Student: The target is a DUF721 domain-containing protein: MGEYSLGDALKYFLNHSKLKGYIQALQIEDVWEQIMGKTIAKYTEKIQIQGKTLFISTSMAPLKQELLYQKENIIKRVNETLGENTINNVVIQ
The starting antibody Fv, numbered sequentially along each chain, is: VH: EVQLQQSGAELVKPGASVKISCKASGYSSSFSIDNWVKQSRGKSLEWIGYIFPYDADTNYNQRFKGKATLTVDKSSSTAYIQLNSLTSEDSAVYYCARGAFGMGDRMAYWGQGTSVTVSS VL: DIVMTQTTSSLSASLGDRVTISCRASQDISFRFNWYQQKPDGTVKLLLYYNYNLMSGVPSRFSGSGSGTDYSLTISNLEPEDIATYYCQQPLGDEYTFGGGTKLEIK

In silico complex, binder last:
């Protein structure tokens, strides 16, 4: 039996669980603050995962521009936190 | 690349006030904050607070409430810190630093520092 | 309030060495911290953010590692321009805080 970290085991479970979609929907707001910090979370009006797309809503044009700049980093961090292949796209509304 | 230029060194008497400017030039994200950091001689960096130019919202280190007031002039891309009722404990180098949000709020660009010396 | 501790205040190393600088947080910060370099002339630069993301222009010989409360900055193949004081900083709490700094010198 190979040695696995607790983090690796949790990621494996989340990726192969039929509860994956429910857990992702419940946790995305906390994960967003964990990744991006309190300031971005404060000015984010709505965030949700639908399919493999993360939808981020804000009426603040400067935040939209910053999030567009960081799309690839956002995908990487969400997938590291919630499990590989959780999202492959970000839409900023 | 953002560049931050701070106003020059200040030599002042106890009880006075001083106002330090920090002017940004070059490309600047419109979603960024202006931080101020104190460093006394031979000491660590100490965060004073930030101001968000978009809505002038401020967040202060509790130690500096009443001592420091942060303001911004968006039309000139200039942030300010005013230090009141100066004592020898306020002698330090003061840095401005413009933060980039996301992936842990961070101070991506720093001014050159402004030395404040309070002497009798 | 989250306290950042750098227990090593001064460190000497030879050119070409691999150097590791440690930082401990008083609570779990889950990678939400940054590393700064302050040159002897007072110039401050952000090196890494969110543990291991390099700022543009920072050489790849700088790397970050760790988790939970214990984090490290590693400089491989030490060069003369790496003479500086290194600070960790957290932005998770209500107030941002810095570590006490680790001064790196070439022996």
């Amino acid at each position: 039996m190979g040695e696995y970290s607790l983090g690796d085991a949790l990621k494996y479970f989340l990726n192969h669980s039929k509860l994956k979609g429910y857990i992702q929907a419940l946790q995305i707001e906390d994960v967003w603050e964990q990744i991006m910090g309190k300031t971005i979370a404060k000015y984010t009006e709505k965030i949700q995962i639908q399919g493999k797309t993360l939808f981020i809503s804000t009426s603040m044009a400067p935040l939209k521009q910053e999030l567009l700049y960081q799309k690839e980093n956002i995908i990487k961090r969400v997938n590291e936190t919630l499990g590989e292949n959780t999202i492959n796209n970000v839409v900023i509304q | 690349e953002v560049q931050l230029q701070q106003s020059g060194a200040e030599l002042v008497k106890p009880g006075a006030s001083v106002k330090i400017s920090c002017k940004a030039s070059g490309y600047s994200s419109s979603f960024s904050i202006d931080n101020w950091v104190k460093q006394s001689r031979g000491k660590s960096l100490e965060w004073i607070g930030y101001i968000f130019p978009y809505d002038a919202d401020t967040n202060y280190n509790q130690r500096f409430k009443g001592k420091a007031t942060l303001t911004v002039d968006k039309s000139s891309s200039t942030a300010y810190i005013q230090l009141n009722s100066l004592t020898s404990e306020d002698s330090a180098v003061y840095y401005c630093a413009r933060g980039a949000f996301g992936m842990g709020d961070r101070m991506a660009y720093w001014g050159q520092g402004t030395s404040v010396t309070v002497s009798s | 309030d989250i306290v950042m501790t750098q227990t090593t205040s001064s460190l000497s190393a030879s050119l070409g060495d691999r150097v590791t600088i440690s930082c401990r947080a008083s609570q779990d910060i889950s990678f939400r911290f940054n590393w700064y370099q302050q040159k002897p002339d007072g110039t401050v630069k952000l090196l890494l953010y969110y543990n291991y993301n390099l700022m543009s222009g920072v050489p790849s010989r700088f790397s970050g590692s760790g988790s939970g409360t214990d984090y490290s900055l590693t400089i491989s193949n030490l060069e003369p321009e790496d003479i500086a004081t290194y600070y960790c900083q957290q932005p998770l709490g209500d107030e941002y805080t810095f570590g006490g700094g680790t001064k790196l010198e070439i022996k």

Tutor: All structures and binding outcomes here are computational estimates, and none has been measured.

Student: The first step pairs VH F31H with VL D94P. In CDR-H1, VH Phe31 rests against the target's Thr39, Ile40, Tyr43, Met60, Pro62 and Leu63, while VL Asp94 forms a salt bridge with target Lys38. Is the variant predicted to bind more strongly than the starting design?

Tutor: No, more weakly, and no reliable pose emerges. Histidine may be too polar for that largely hydrophobic patch, and proline gives up a charge, so either could be responsible.

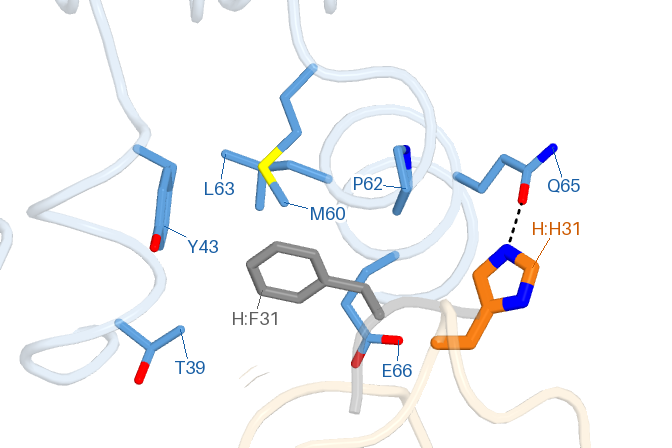
VH F31H near target Tyr43, Met60, Pro62 and Leu63, with the old side chain gray, the new one orange and target residues blue. Throughout, dashed lines are the polar contacts of just the one model drawn; the text follows the consensus of the predictions, so the two can differ.

Student: Next come VH F31W, Y54L and D105G. VH Phe31 covers that patch, VH Tyr54 lies against target Met60 and Pro62, and VH Asp105 hydrogen-bonds to target Thr39. What do these do to predicted binding?

Tutor: They weaken it, so the starting design remains the running best. The placement is uncertain, but tryptophan may crowd the patch, and glycine removes a polar contact.

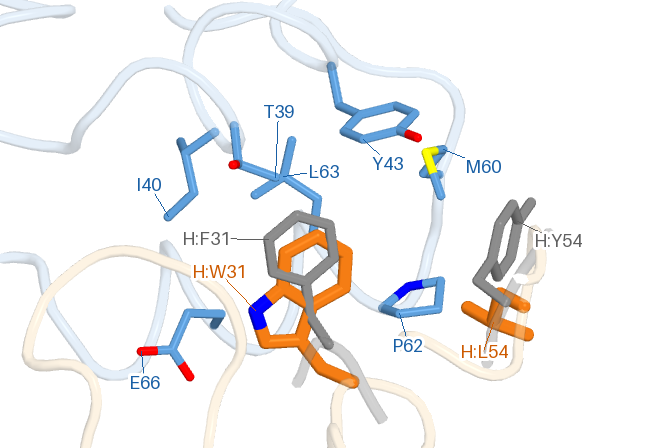
VH F31W and Y54L near target Ile40, Tyr43, Met60 and Pro62.

Student: Imagine VH S29N and I33N with VL Y50L. VH Ser29 hydrogen-bonds to target Glu66, VH Ile33 has no consistent contact, and VL Tyr50 leans on target Arg77. How would affinity compare?

Tutor: It is predicted to be higher, making this the running best. VL Leu50 makes a backbone hydrogen bond with Arg77, VH Asn29 only grazes Glu66, and VH Asn33 has no steady partner. Elsewhere, VH Phe52 reaches Thr39 and VH Asp55 pairs with target Lys42, though VH Asp105 loses its Thr39 bond. No single replacement can take the credit.

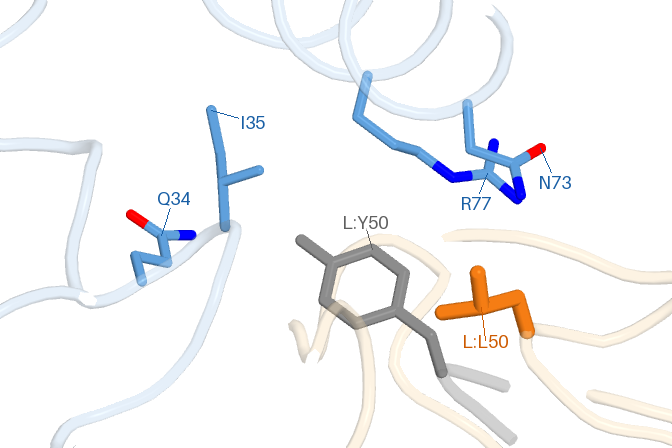
VL Y50L near target Gln34, Ile35, Asn73 and Arg77.

Student: Now VH S30F and Y54Q with VL F31M. VH Ser30 touches target Pro62, VH Tyr54 meets Tyr43 and Met60, and VL Phe31 brushes Arg77 and Glu80. Is predicted binding stronger or weaker?

Tutor: Neither, about equal, so the running best stays. VH Gln54 keeps Met60, while the other new residues find no lasting contact. The pose shifts, and gains may offset losses.

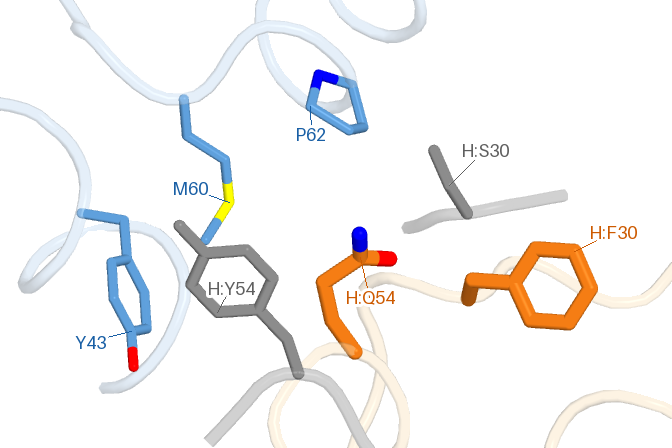
VH Y54Q and S30F near target Tyr43, Met60 and Pro62.

Student: VH Asp57 forms a salt bridge with target Lys42, and VL Arg32 sits against target Gln34. Is binding preserved with VH D57K and VL R32K?

Tutor: Essentially preserved, in the prediction, and the pair is set aside. In a shifted pose, VH Lys57 faces the like charge of Lys42, but VL Lys32 gains a salt bridge with target Asp30. These may cancel.

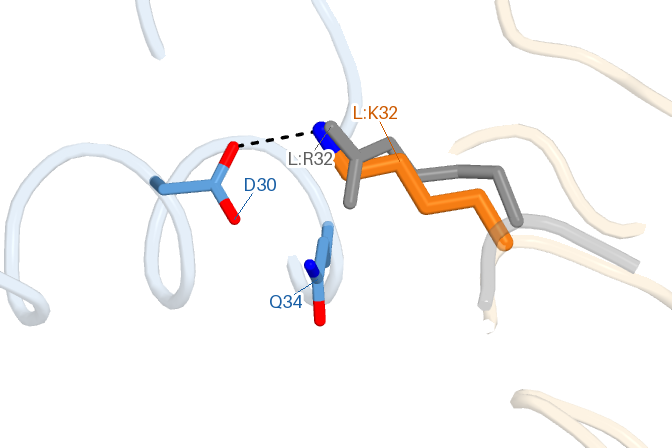
VL R32K near target Asp30 and Gln34, with the old binder laid onto the new pose.

Student: VL Tyr96, in CDR-L3, has no steady target contact. How would VL Y96F change engagement?

Tutor: Modelled engagement is unchanged, and tyrosine stays. Phenylalanine makes no steady contact either, so the hydroxyl seems dispensable.

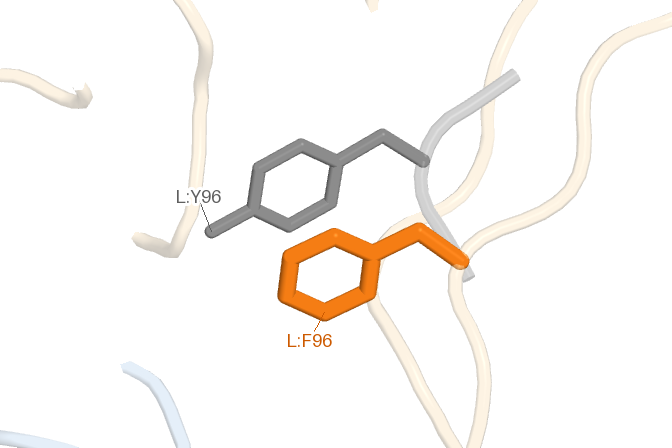
VL Y96F, with no target residue close enough to draw.

Student: In CDR-H2, VH Asp55 pairs with target Lys42 and hydrogen-bonds to Tyr43. Is VH D55Y a stronger binder than the running best?

Tutor: No, it is predicted to be equivalent and is not kept. The pose moves, and the ring lies against Tyr43 and Met60, apparently trading polar contacts for packing of similar value.

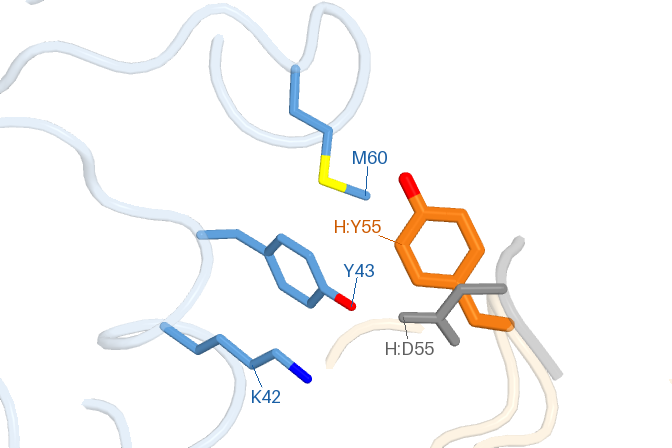
VH D55Y near target Lys42, Tyr43 and Met60.

Student: VL Leu50 has that backbone hydrogen bond with target Arg77. What does VL L50P do to binding?

Tutor: Predicted binding holds steady, and leucine stays. Proline merely skims target Gln34 as the binder repositions, suggesting that the bond is not essential.

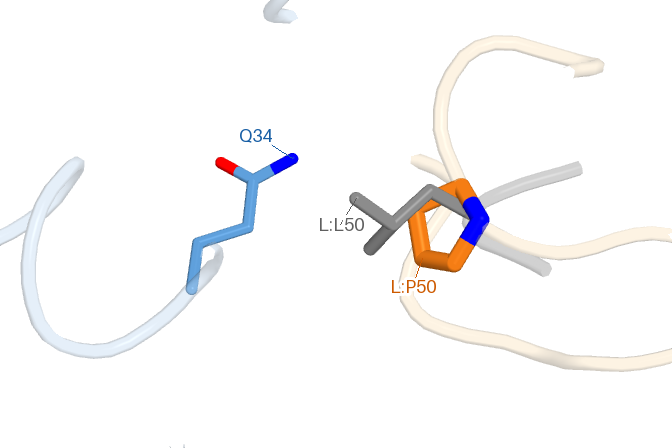
VL L50P near target Gln34, with the old binder laid onto the new pose.

Student: Suppose only VH Y54M and VL F31R distinguish a variant from the running best. VH Tyr54 contacts target Tyr43 and Met60, and VL Phe31 grazes Arg77 and Glu80. How would affinity compare?

Tutor: Computed affinity is comparable, so neither is kept. The pose shifts, with VH Met54 against Pro62 and VL Arg31 lacking a steady partner. Both positions seem tolerant.

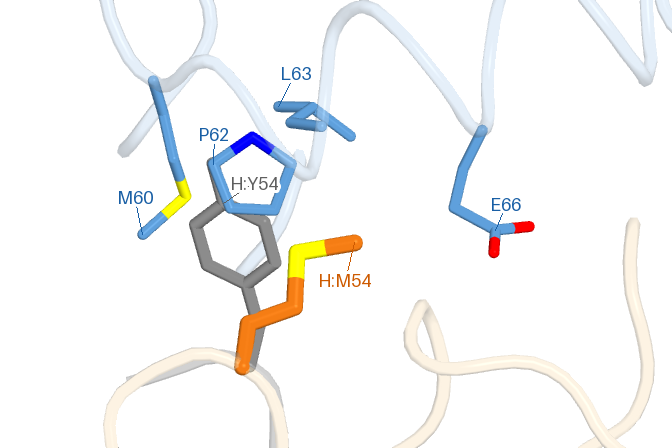
VH Y54M near target Met60 and Pro62, with the old binder laid onto the new pose.

Student: Take VH S30D and Y50V with VL L50Y. VH Ser30 touches target Pro62, VH Tyr50 brushes Lys38 and Thr39, and VL Leu50 bonds with Arg77. Stronger or weaker?

Tutor: Weaker, by prediction, so all are dropped. Without a dependable pose the cause is unclear, though aspartate may be unwelcome beside nonpolar Pro62.

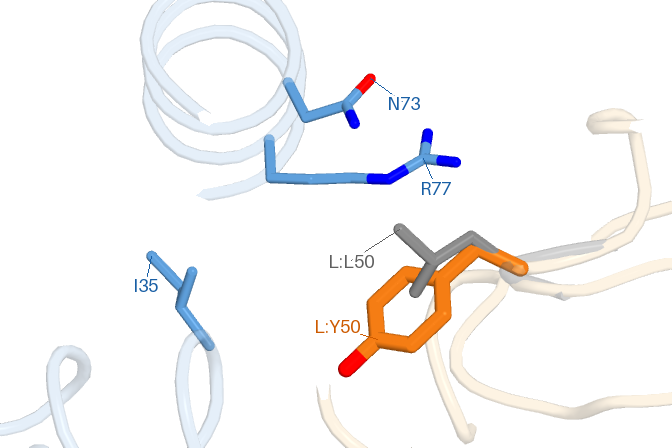
VL L50Y near target Ile35, Asn73 and Arg77, with the variant laid onto the earlier design's pose.

Student: In CDR-H3, VH Gly104 only just reaches target Ile35. Does VH G104Q preserve binding?

Tutor: Yes, predicted binding is about the same, and glycine stays. In an altered pose, glutamine contacts target Ile40 and Glu66, with a backbone hydrogen bond to the latter. VH Phe101 loses Thr39 and Ile40, perhaps cancelling the gain.

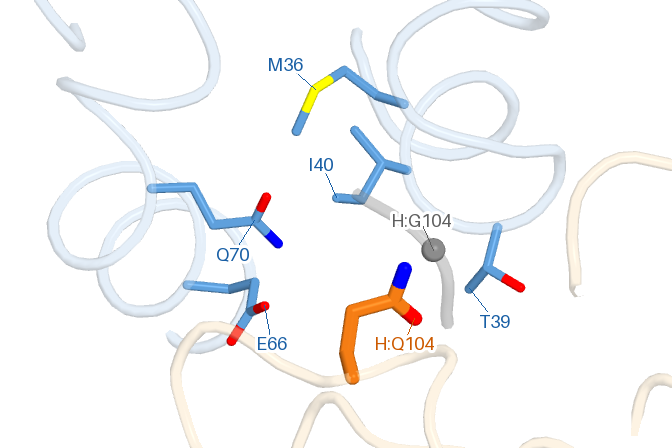
VH G104Q near target Ile40 and Glu66, with the old binder laid onto the new pose.

Student: VH Phe31 currently covers target Thr39, Ile40, Met60, Pro62 and Leu63. How would VH F31L change engagement?

Tutor: It strengthens predicted engagement and gives a new running best. Leucine keeps those partners except Thr39 and adds Glu66. As the pose shifts, VH Asn33 hydrogen-bonds to Thr39. A smaller, branched hydrophobe probably fits this patch better than a ring, consistent with the setbacks involving histidine and tryptophan, although those had accompanying replacements.

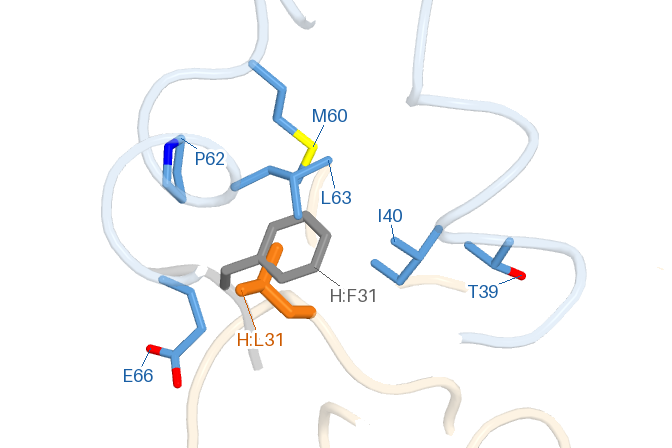
VH F31L near target Ile40, Met60, Pro62, Leu63 and Glu66.

Student: VH Asp105 now lies against target Gly37 and Lys38, hydrogen-bonding to the lysine's backbone. Does VH D105L bind more strongly than the running best?

Tutor: No, it is predicted to be far weaker and is discarded. Leucine finds no steady contact, and VL Leu92 and Gly93 also lose their backbone bonds to Lys38. The carboxylate, which leucine and glycine both lack, likely anchors a polar network there.

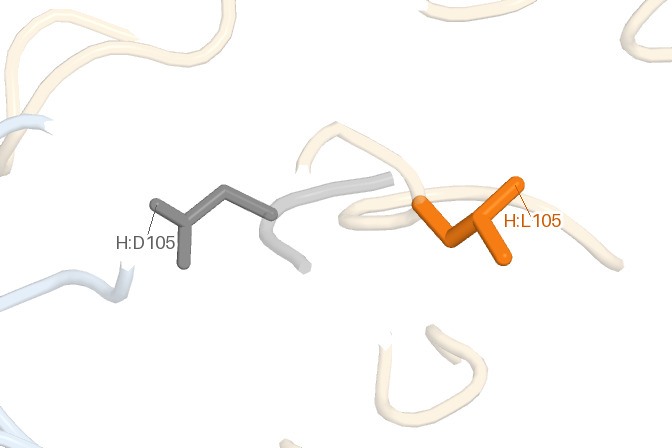
VH D105L with the old binder laid onto the new pose and no target residue close enough to draw.

Student: VH Phe52 presses on target Thr39, Tyr43 and Met60, and VL Gly93 bonds through its backbone to Lys38. What do VH F52P and VL G93R do?

Tutor: They weaken predicted binding greatly and are dropped. No trustworthy pose results. Proline removes a broad aromatic surface, while arginine brings bulk and positive charge near Lys38, and either might do the damage.

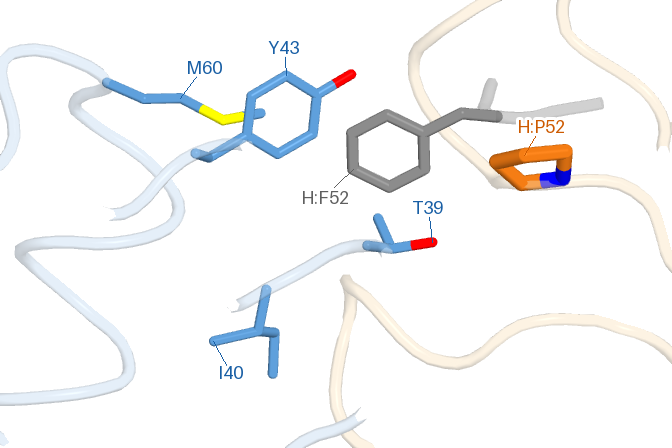
VH F52P near target Thr39, Ile40, Tyr43 and Met60.

Student: Imagine VH N33D with VL P91T. VH Asn33 hydrogen-bonds to target Thr39, and VL Pro91 hardly reaches Lys38. How would affinity compare?

Tutor: Expected affinity is higher, and this becomes the running best. VH Asp33 keeps the bond and also nestles against Thr39, VL Thr91 adds a backbone hydrogen bond to Lys38, and VL Arg32 reaches target Glu33. Together they plausibly tighten the polar network.

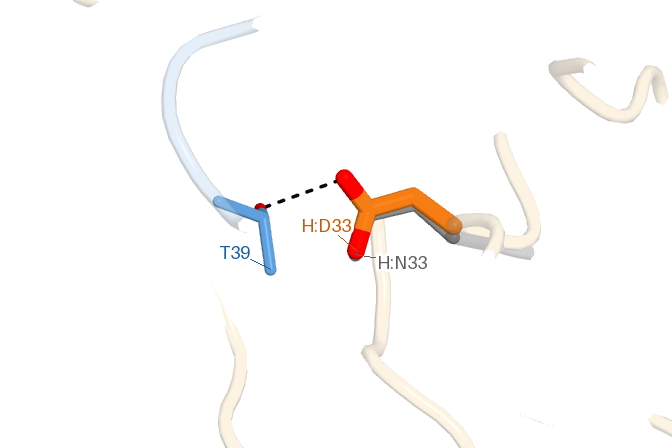
VH N33D beside target Thr39.

Student: Consider VH Y54F, G102Y and G104S. VH Tyr54 rests on target Met60 and Pro62, while VH Gly102 and Gly104 make backbone hydrogen bonds with Arg77 and Ile35, respectively. Stronger or weaker?

Tutor: Weaker in the prediction, so the running best stands. VH Phe54 keeps the same partners, VH Tyr102 contacts target Met36, Gln70, Asn73 and Arg77, and VH Ser104 bonds to Met36. However, VH Phe101 loses Ile40, and VH Asp105 loses a salt bridge with Lys38. The new side chains may push CDR-H3 away from more valuable contacts.

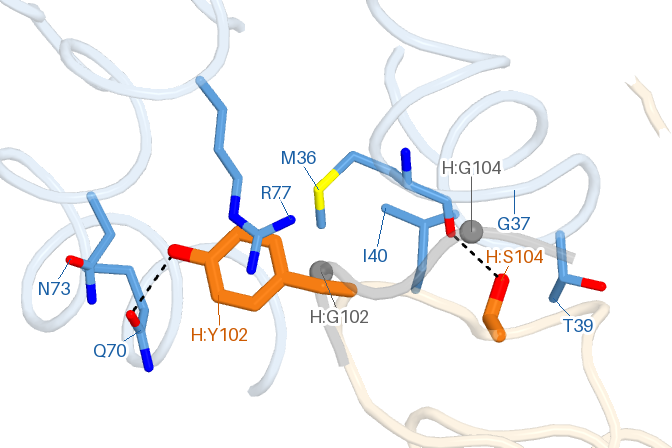
VH G102Y and G104S near target Met36, Gln70, Asn73 and Arg77.

Student: VH Ala108, in CDR-H3, has no consistent target contact. Is binding preserved with VH A108P?

Tutor: Preserved and improved, by prediction, so proline is kept. It makes no steady contact either, leaving the gain unexplained, though it might stiffen the loop.

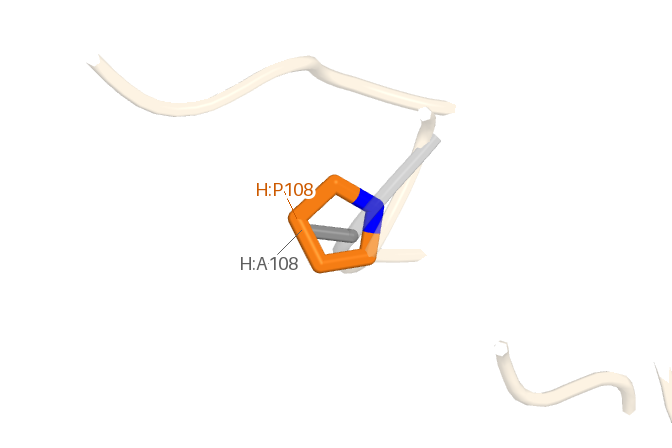
VH A108P, with no target residue close enough to draw.

Student: Which design is best overall?

Tutor: That last one, predicted to bind far better than the start, with a confidently modelled interface. It carries VH S29N, F31L, I33D and A108P with VL Y50L and P91T: VH: EVQLQQSGAELVKPGASVKISCKASGYSNSLSDDNWVKQSRGKSLEWIGYIFPYDADTNYNQRFKGKATLTVDKSSSTAYIQLNSLTSEDSAVYYCARGAFGMGDRMPYWGQGTSVTVSS VL: DIVMTQTTSSLSASLGDRVTISCRASQDISFRFNWYQQKPDGTVKLLLYLNYNLMSGVPSRFSGSGSGTDYSLTISNLEPEDIATYYCQQTLGDEYTFGGGTKLEIK

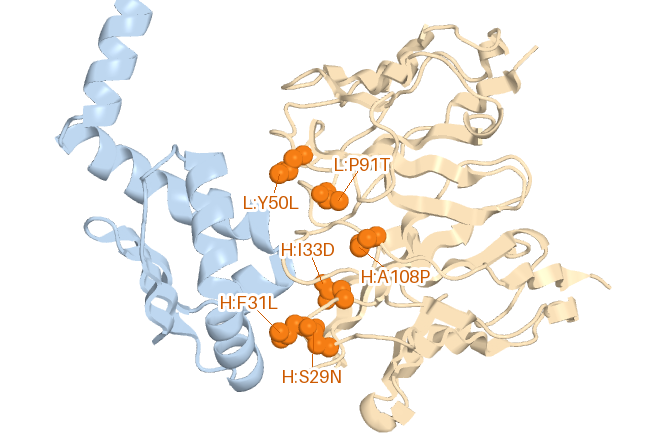
The final complex, with the target pale blue, the binder pale orange and side chains that differ from the start as orange spheres.

Student: What does this target want from a binder?

Tutor: The predictions favor hydrophobic packing beside a polar anchor. Leucine at VH 31 covers the target's Ile40, Met60, Pro62 and Leu63. Aromatic VH Phe52 and Phe101 extend that packing toward Tyr43 and Met36, respectively.

Target Lys38 is best met by VH Asp105 and the backbone of VL Thr91, Leu92 and Gly93. Around it, VH Asp33 bonds to Thr39, and positive VL Arg32 pairs with Asp30 and Glu33. VH 54, 55 and 57 appear more forgiving.

Above all, the predictions argue against making VH 105 hydrophobic. Less certainly, since these came in combinations, they discourage polar or oversized rings at VH 31, proline at VH 52, arginine at VL 93, and filling in the glycines at VH 102 and 104 together.